A nanobody against the cold shock-like protein CspA

Target, CspA: MTTGVVKWFNLQKGYGFIQRSDKPNNDVFVHISALQEAGIHILNEGDKVSFDLSESKGKISATNLKLLNN

Starting nanobody (VHH): QVQLVESGGGLVQTGDSLRLSCAASGRTFSIEWMGWFRQAPGKERELVAAINSDGDYAYYADFAKGRFTISRDNAKNMLYLRMSSLKPEDTAVYYCAASEDIEAYNYEEDYDYWGQGTQVTVSS

The predicted pose of the binder on its target:
């Protein structure tokens, strides 16, 4: 489990990026399906989240998203 | 089918600025990512910067942050790389690349269309 801050998300394109707290120079890709699975309608720049890193075919994406209140 | 043609390379001195251009033609409407990659002699090709189709998200390699700016003009089907504060280690062939894959971003293997490259040489 990792935490981060949403850098950018676009509903029409269906993807976005989260700045990782553990590797702040390595944004992680997030697909809209991860939002849907978590019951999250949208991510806004600056939102704090927790997530898991999932690797598929050498690409890393965020899964198991949770919005963090703070 | 997408064709990419780079221009703007050349010989410059340390500290100079240079703007690279890439003209895209063909079925460009399906392109989500465009990027600049570079390859120095004897080294592996590496990502410099990438930008998504609307230009609202861009990724930069650590060596490029603060010195290089990627931009695109979708009306002209052009991709640009403005390079400033150039150093001898920036000497390389610079390639324009494009991908239809929304996950391409900084993953070179997902870029399917490539230009022929333009040489940038930075003298000390």
């Amino acid at each position: 489990m990792t935490t981060g801050v949403v850098k950018w998300f676009n509903l029409q394109k269906g993807y976005g990026f989260i700045q990782r707290s553990d590797k702040p120079n390595n944004d992680v890709f997030v697909h809209i399906s991860a939002l849907q699975e978590a019951g999250i309608h949208i991510l806004n720049e600056g939102d704090k989240v927790s997530f898991d890193l999932s690797e598929s075919k050498g690409k890393i994406s965020a899964t198991n998203l949770k919005l963090l209140n703070n | 089918q997408v064709q990419l043609v780079e221009s703007g390379g050349g010989l410059v001195q340390t500290g100079d600025s240079l703007r690279l251009s890439c003209a895209a033609s063909g079925r460009t409407f399906s392109i989500e990512w465009m990027g600049w990659f570079r390859q120095a002699p004897g080294k592996e090709r590496e990502l410099v910067a990438a930008i998504n189709s609307d230009g609202d998200y861009a990724y930069y390699a650590d060596f490029a942050k603060g010195r290089f700016t990627i931009s695109r003009d979708n009306a002209k089907n052009m991709l640009y790389l403005r390079m400033s504060s150039l150093k001898p280690e920036d000497t390389a062939v610079y390639y324009c690349a494009a991908s239809e894959d929304i996950e391409a971003y900084n993953y070179e293997e997902d870029y399917d269309y490539w230009g022929q490259g333009t040489q940038v040489t930075v003298s000390s």

The site on CspA comprised the strand residues K7, W8, Y15, F17, F29, H31, K59 and I60 and the loop residues K13, N25, N26, D27 and K57. The starting binder met its aromatic rings with W33 (CDR1), Y57 (CDR2), and I102 and Y105 (CDR3). It formed salt bridges to target K13 through E32 and D54, and to target K59 through D101, E103 and D110. Numbering is sequential along each chain, not by an antibody scheme. All structures and changes in binding here were predicted, not measured.

Round 1 tried E32M/D54Q, and the predicted result was a large loss of binding. E32 in CDR1 and D54 in CDR2 had both formed salt bridges with target K13, and E32 had also hydrogen-bonded to and packed against target Y15. No reliable pose emerged. Removing both charges beside the lysine was a plausible cause, though their effects could not be separated.

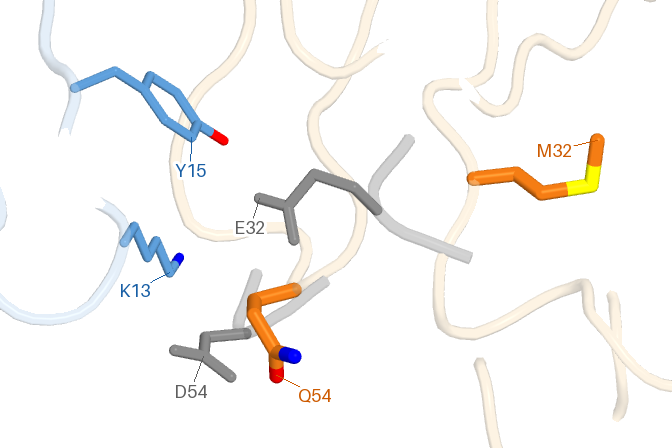
E32M and D54Q beside target K13 and Y15, with old side chains gray, new ones orange and target residues blue. Here and below, any dashes link polar atoms that lie close in one sampled model; the discussion ignores those that don't recur across predictions.

In round 2, Y57F/I102F/Y105F presumably made the binder far inferior to the working design, still the starting sequence. The two tyrosines lost the hydroxyls that could hydrogen-bond to target D27, Y57 to the residue and Y105 to its backbone, while I102 became bulkier against target Y15 and F29. The complex could not be modelled with confidence, and no single substitution could be blamed.

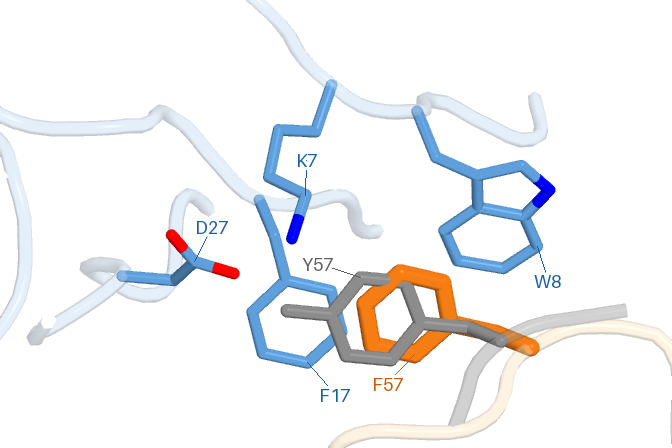
Y57F with target K7, W8, F17 and D27.

Round 3 looked at S53L/E103G. The predicted call was sharply reduced binding. S53 in CDR2 had hydrogen-bonded to target K13, and E103 in CDR3 had lain against target F29 and paired with K59. Leucine offers no side-chain hydrogen bond and glycine no side chain, which may explain why no dependable pose was found.

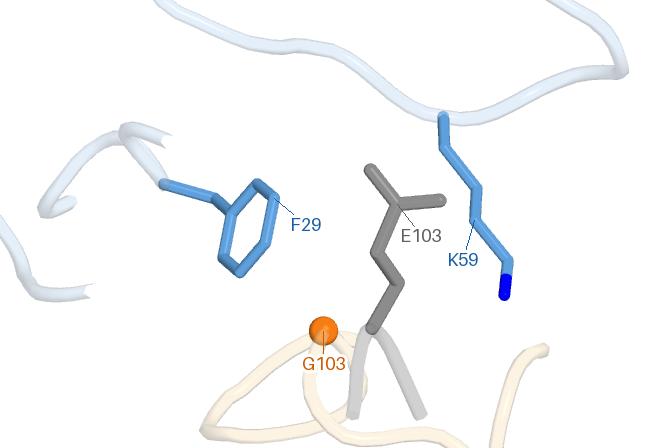
E103G with target F29 and K59.

The S53I/Y57D/D110T variant of round 4 was expected to bind more weakly than the working design. The binder took a different pose, in which neither I53 nor D57 held a lasting contact, and T110 lay on target Y15 and F17 instead of pairing with K59. Losing the Y57 ring from target W8 and F17 may have helped dislodge it.

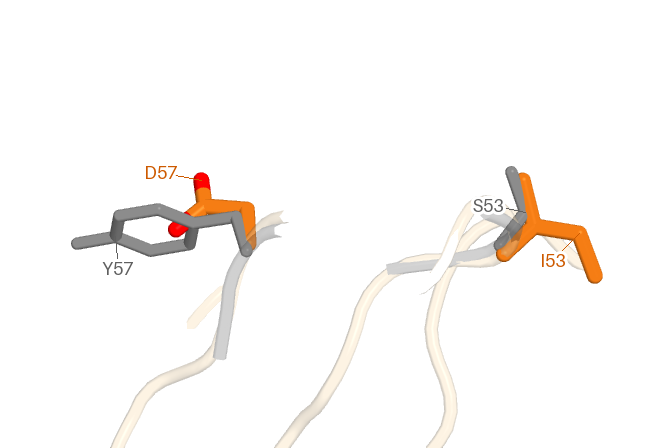
Y57D and S53I, with the old binder laid onto the new pose and no target residue near enough to draw.

Round 5 introduced D56M/Y107D, for a predicted improvement in binding. M56 in CDR2 rested on target W8 as the aspartate had, and a nonpolar chain probably suited the indole better. D107 in CDR3 stayed against target K59 but gave up the tyrosine's hydrogen bond to the I60 backbone. Binder D54 also stopped packing on target K13, and Y105 lost its bond to the D27 backbone. This round alone could not divide the credit, and both substitutions entered the working design.

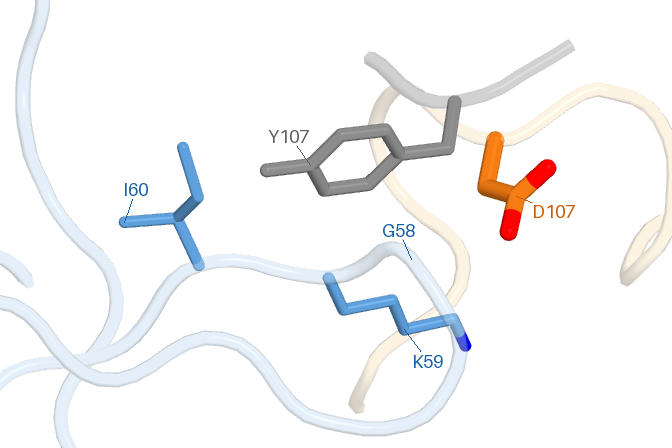
Y107D with target G58, K59 and I60.

In round 6, D110Y presumably made the binder superior to the working design, and it was kept. This CDR3 residue traded a salt bridge with target K59 for packing against it. Binder E103 lost its own bridge to K59, and Y57 lost contact with target K7. With several acids nearby, covering the lysine's hydrocarbon stem may have been worth more than another charge.

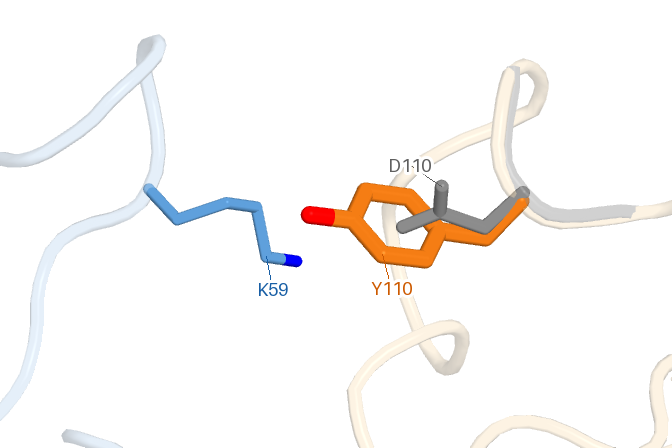
D110Y with target K59.

Round 7 looked at E32D/S53G/N106S, and the prediction was greatly reduced binding. The substitutions shortened the acid that reached target K13 and Y15, removed the hydroxyl at 53 that bonded to K13, and shortened a CDR3 residue then hydrogen-bonded to target K59. Any of these could have mattered, and there was no trustworthy pose to distinguish them.

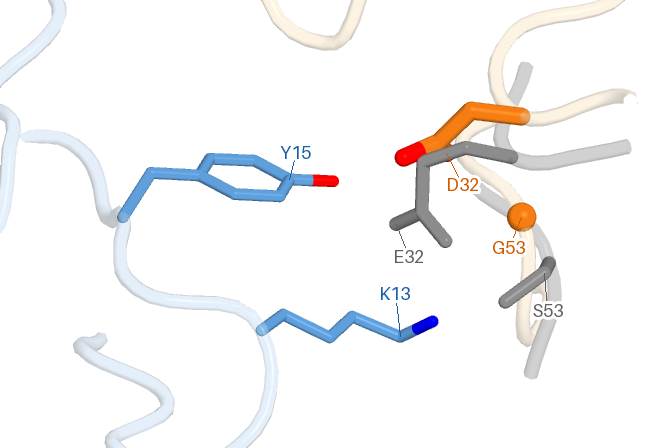
E32D and S53G with target K13 and Y15.

The I102Y variant of round 8 was expected to bind more weakly than the working design. Tyrosine kept the isoleucine's contacts with target Y15 and F29 and added packing and a hydrogen bond with H31. The contacts did not explain the loss, although a compact aliphatic side chain may simply fit these rings better.

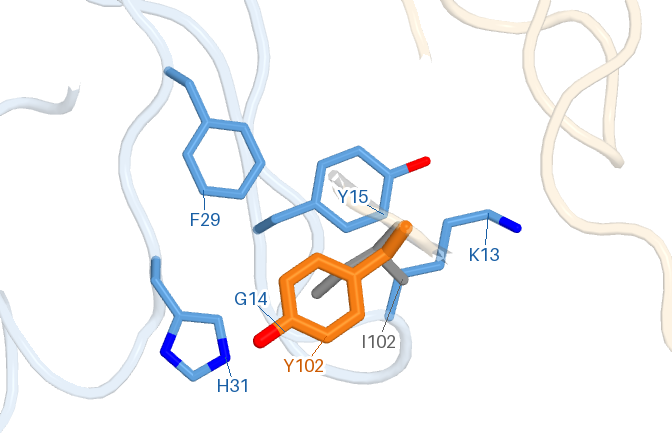
I102Y with target K13, G14, Y15, F29 and H31.

Round 9 tried E103I/E108D, both in CDR3, and the predicted result was a large loss of binding. I103 lay against target F29 and K59 without the backbone hydrogen bond that E103 had made to K59. Position 108 had no stable contact before or after. The pose shifted, and binder E32 lost its hold on target K13 and Y15. New contacts from W33, D54 and Y57 to target W8, K13 and N10, respectively, apparently did not compensate.

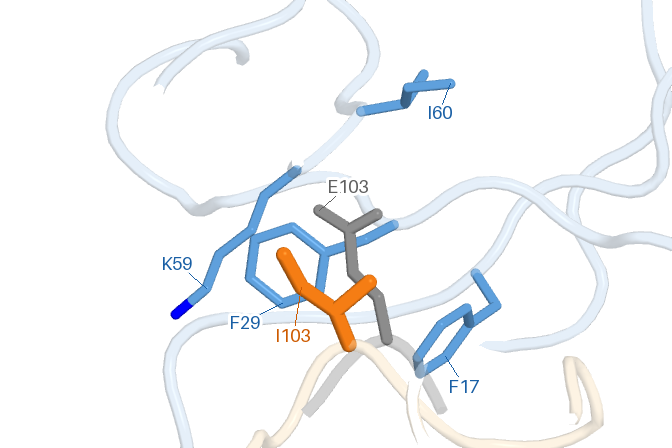
E103I with target F17, F29, K59 and I60, the old binder laid onto the new pose.

In round 10, the reversion D107Y presumably left the binder inferior to the working design. The tyrosine regained its hydrogen bond to the target I60 backbone, and binder Y59 gained one to target N26. E103 recovered its packing and salt bridge with target K59 but lost its backbone bond there. The comparison isolated a preference for aspartate at 107, perhaps because it complemented the lysine's charge or allowed that backbone bond.

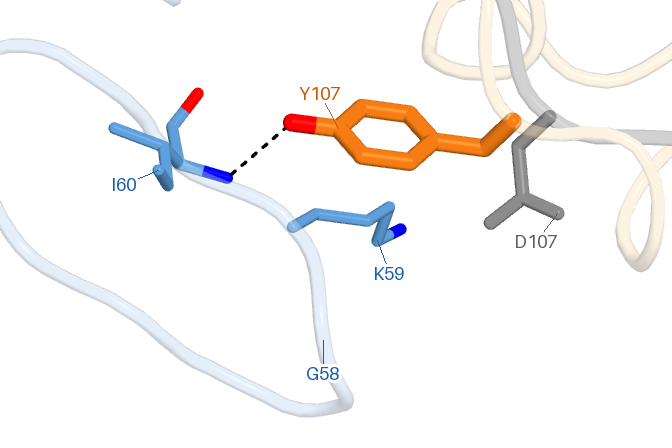
D107Y with target G58, K59 and I60.

Round 11 looked at Y110F. The predicted call was essentially unchanged binding, and Y110 stayed. Phenylalanine lay against target K59 just as tyrosine had, suggesting that the ring did the work and the hydroxyl added little.

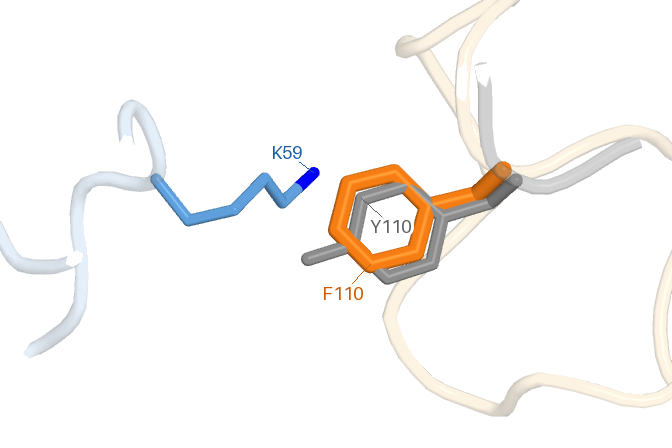
Y110F with target K59.

The Y57L variant of round 12 was expected to bind far more weakly than the working design. Leucine still touched target W8 and F17 but could not hydrogen-bond to D27. Binder E32 and W33 both lost contact with target Y15, while Y105 picked up D27 and E103 packed against K59. The tyrosine therefore seemed to help seat the neighboring loop as well as its own.

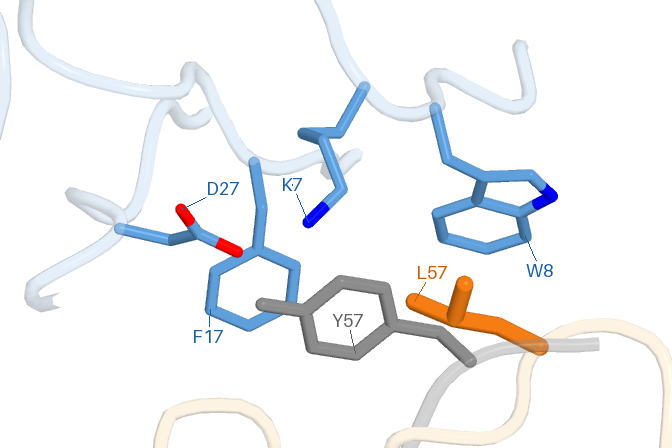
Y57L with target K7, W8, F17 and D27.

Round 13 tried Y105F/D107G, with a large predicted loss of binding. F105 kept target F17 but no longer reached target F29, and G107 lost the aspartate's contact with K59. Thinner packing or a more flexible CDR3 could have been responsible, but neither substitution was tested alone.

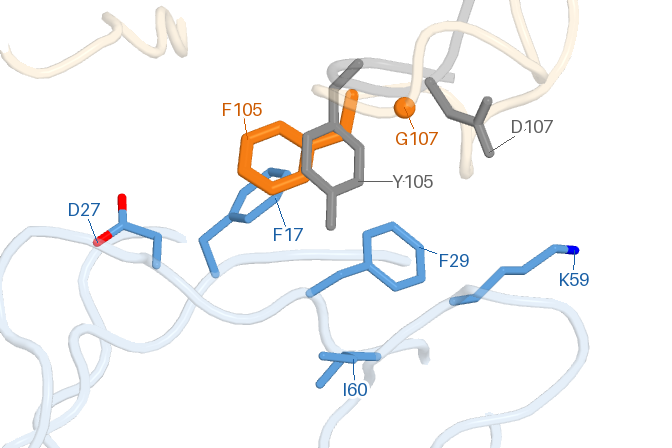
Y105F and D107G with target F17, D27, F29, K59 and I60.

In round 14, Y57W presumably made the binder far inferior to the working design. Tryptophan lay against target W8, F17 and D27 but made no hydrogen bond to D27. Every replacement tried at 57 had removed the phenolic hydroxyl, and the two single substitutions suggested that hydrophobic contact alone, from a smaller or a larger side chain, was not enough.

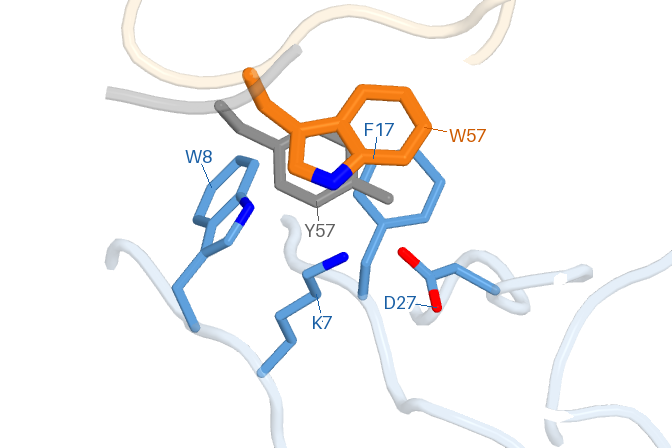
Y57W with target K7, W8, F17 and D27.

Round 15 looked at E103I/N106D/D112S, all in CDR3. The predicted call was enhanced binding, and the three joined the working design. I103 packed against target F29 and K59, this time keeping the backbone hydrogen bond to K59. D106 turned the asparagine's hydrogen bond with K59 into a salt bridge, while position 112 stayed out of steady contact. Binder Y59 gained packing on target F17, and Y105 on K59. Since E103I had also appeared in round 9, its effect seemed to depend on its partners. Moving the charge from 103 to 106 may have let the loop both cover the lysine and pair with it.

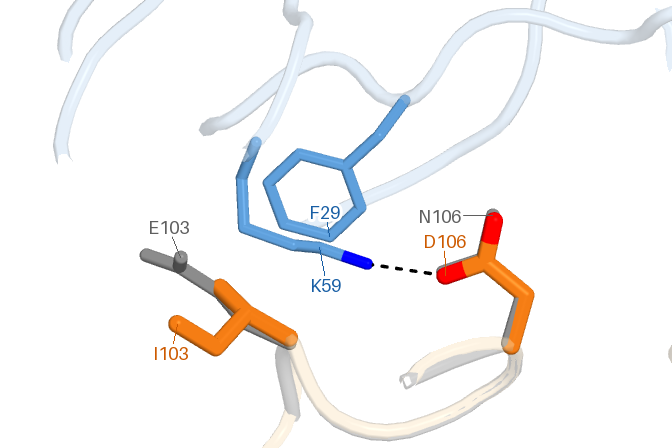
E103I and N106D with target F29 and K59.

The F29S variant of round 16, altered in the binder's CDR1, was expected to bind on par with the working design and was not adopted. Neither side chain at binder position 29 contacted the target consistently, which fitted the lack of effect.

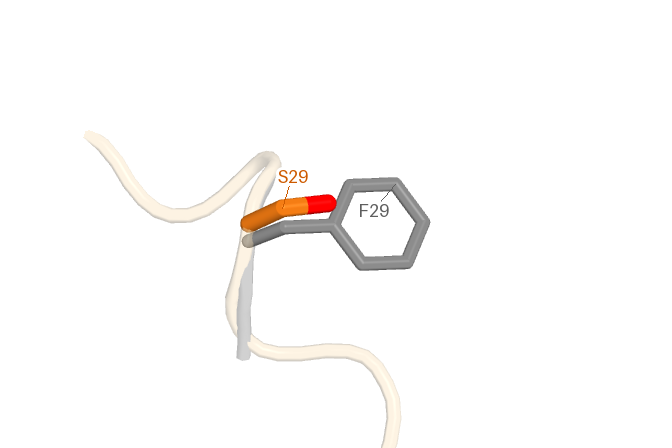
Binder F29S, with no target residue near enough to draw.

Round 17 tried N52Y, and the predicted result was a large loss of binding. N52 in CDR2 had hydrogen-bonded to target Y15. The variant gave no credible pose, possibly because a bulky ring could not fit where the small amide had made that bond.

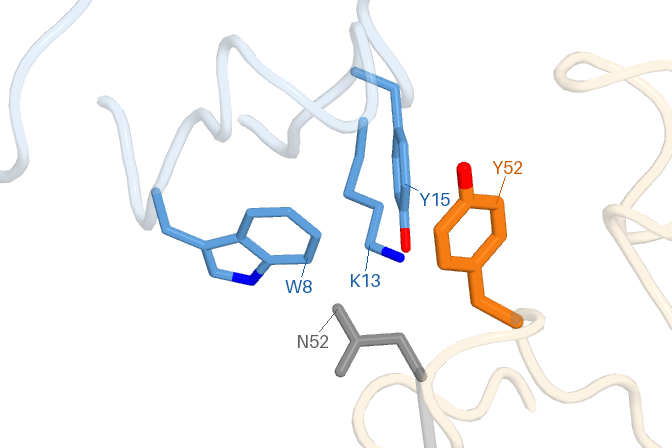
N52Y with target W8, K13 and Y15.

The best design overall was that of round 15, carrying D56M/E103I/N106D/Y107D/D110Y/D112S. It had a confidently modelled interface and was predicted to bind far better than the starting nanobody.

Final sequence: QVQLVESGGGLVQTGDSLRLSCAASGRTFSIEWMGWFRQAPGKERELVAAINSDGMYAYYADFAKGRFTISRDNAKNMLYLRMSSLKPEDTAVYYCAASEDIIAYDDEEYYSYWGQGTQVTVSS

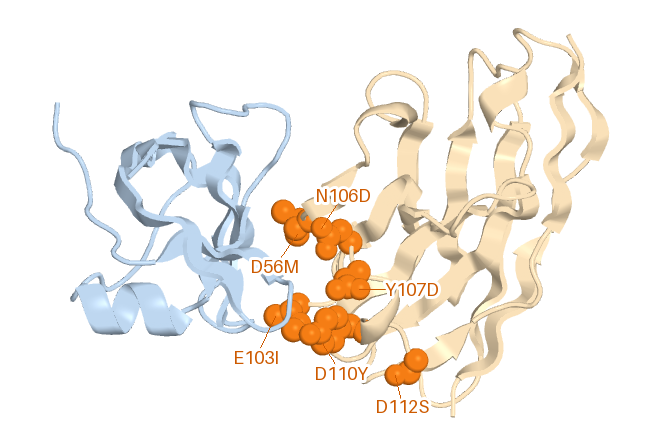
The whole final complex, with the target pale blue, the binder pale orange and side chains that differ from the start as orange spheres.

Taken together, the predictions favored a binder that covered the exposed aromatic rings of CspA and engaged both K13 and K59. On the rings, that meant binder W33 against Y15 and F17, M56 against W8, a compact I102 against Y15 and F29, and Y105 against F17 and F29. Position 57 called for tyrosine, which packed on W8 and F17 while bonding to D27. Binder Y59 added packing on F17 and D27, and framework K65 bonded to the target N25 backbone.

Around target K13 and Y15, the predictions favored keeping E32 and the small polar N52 and S53, although only 52 was tested alone. Around target K59 they favored a mixture: aspartate at 107, tyrosine or phenylalanine at 110, and I103 together with D106, a pair that succeeded in the company of D112S. They argued against leucine or tryptophan at 57, tyrosine at 52, 102 or 107, and combinations that stripped the polar partners from K13. Extra contacts were no guarantee of better predicted binding, and giving up a salt bridge for packing could pay.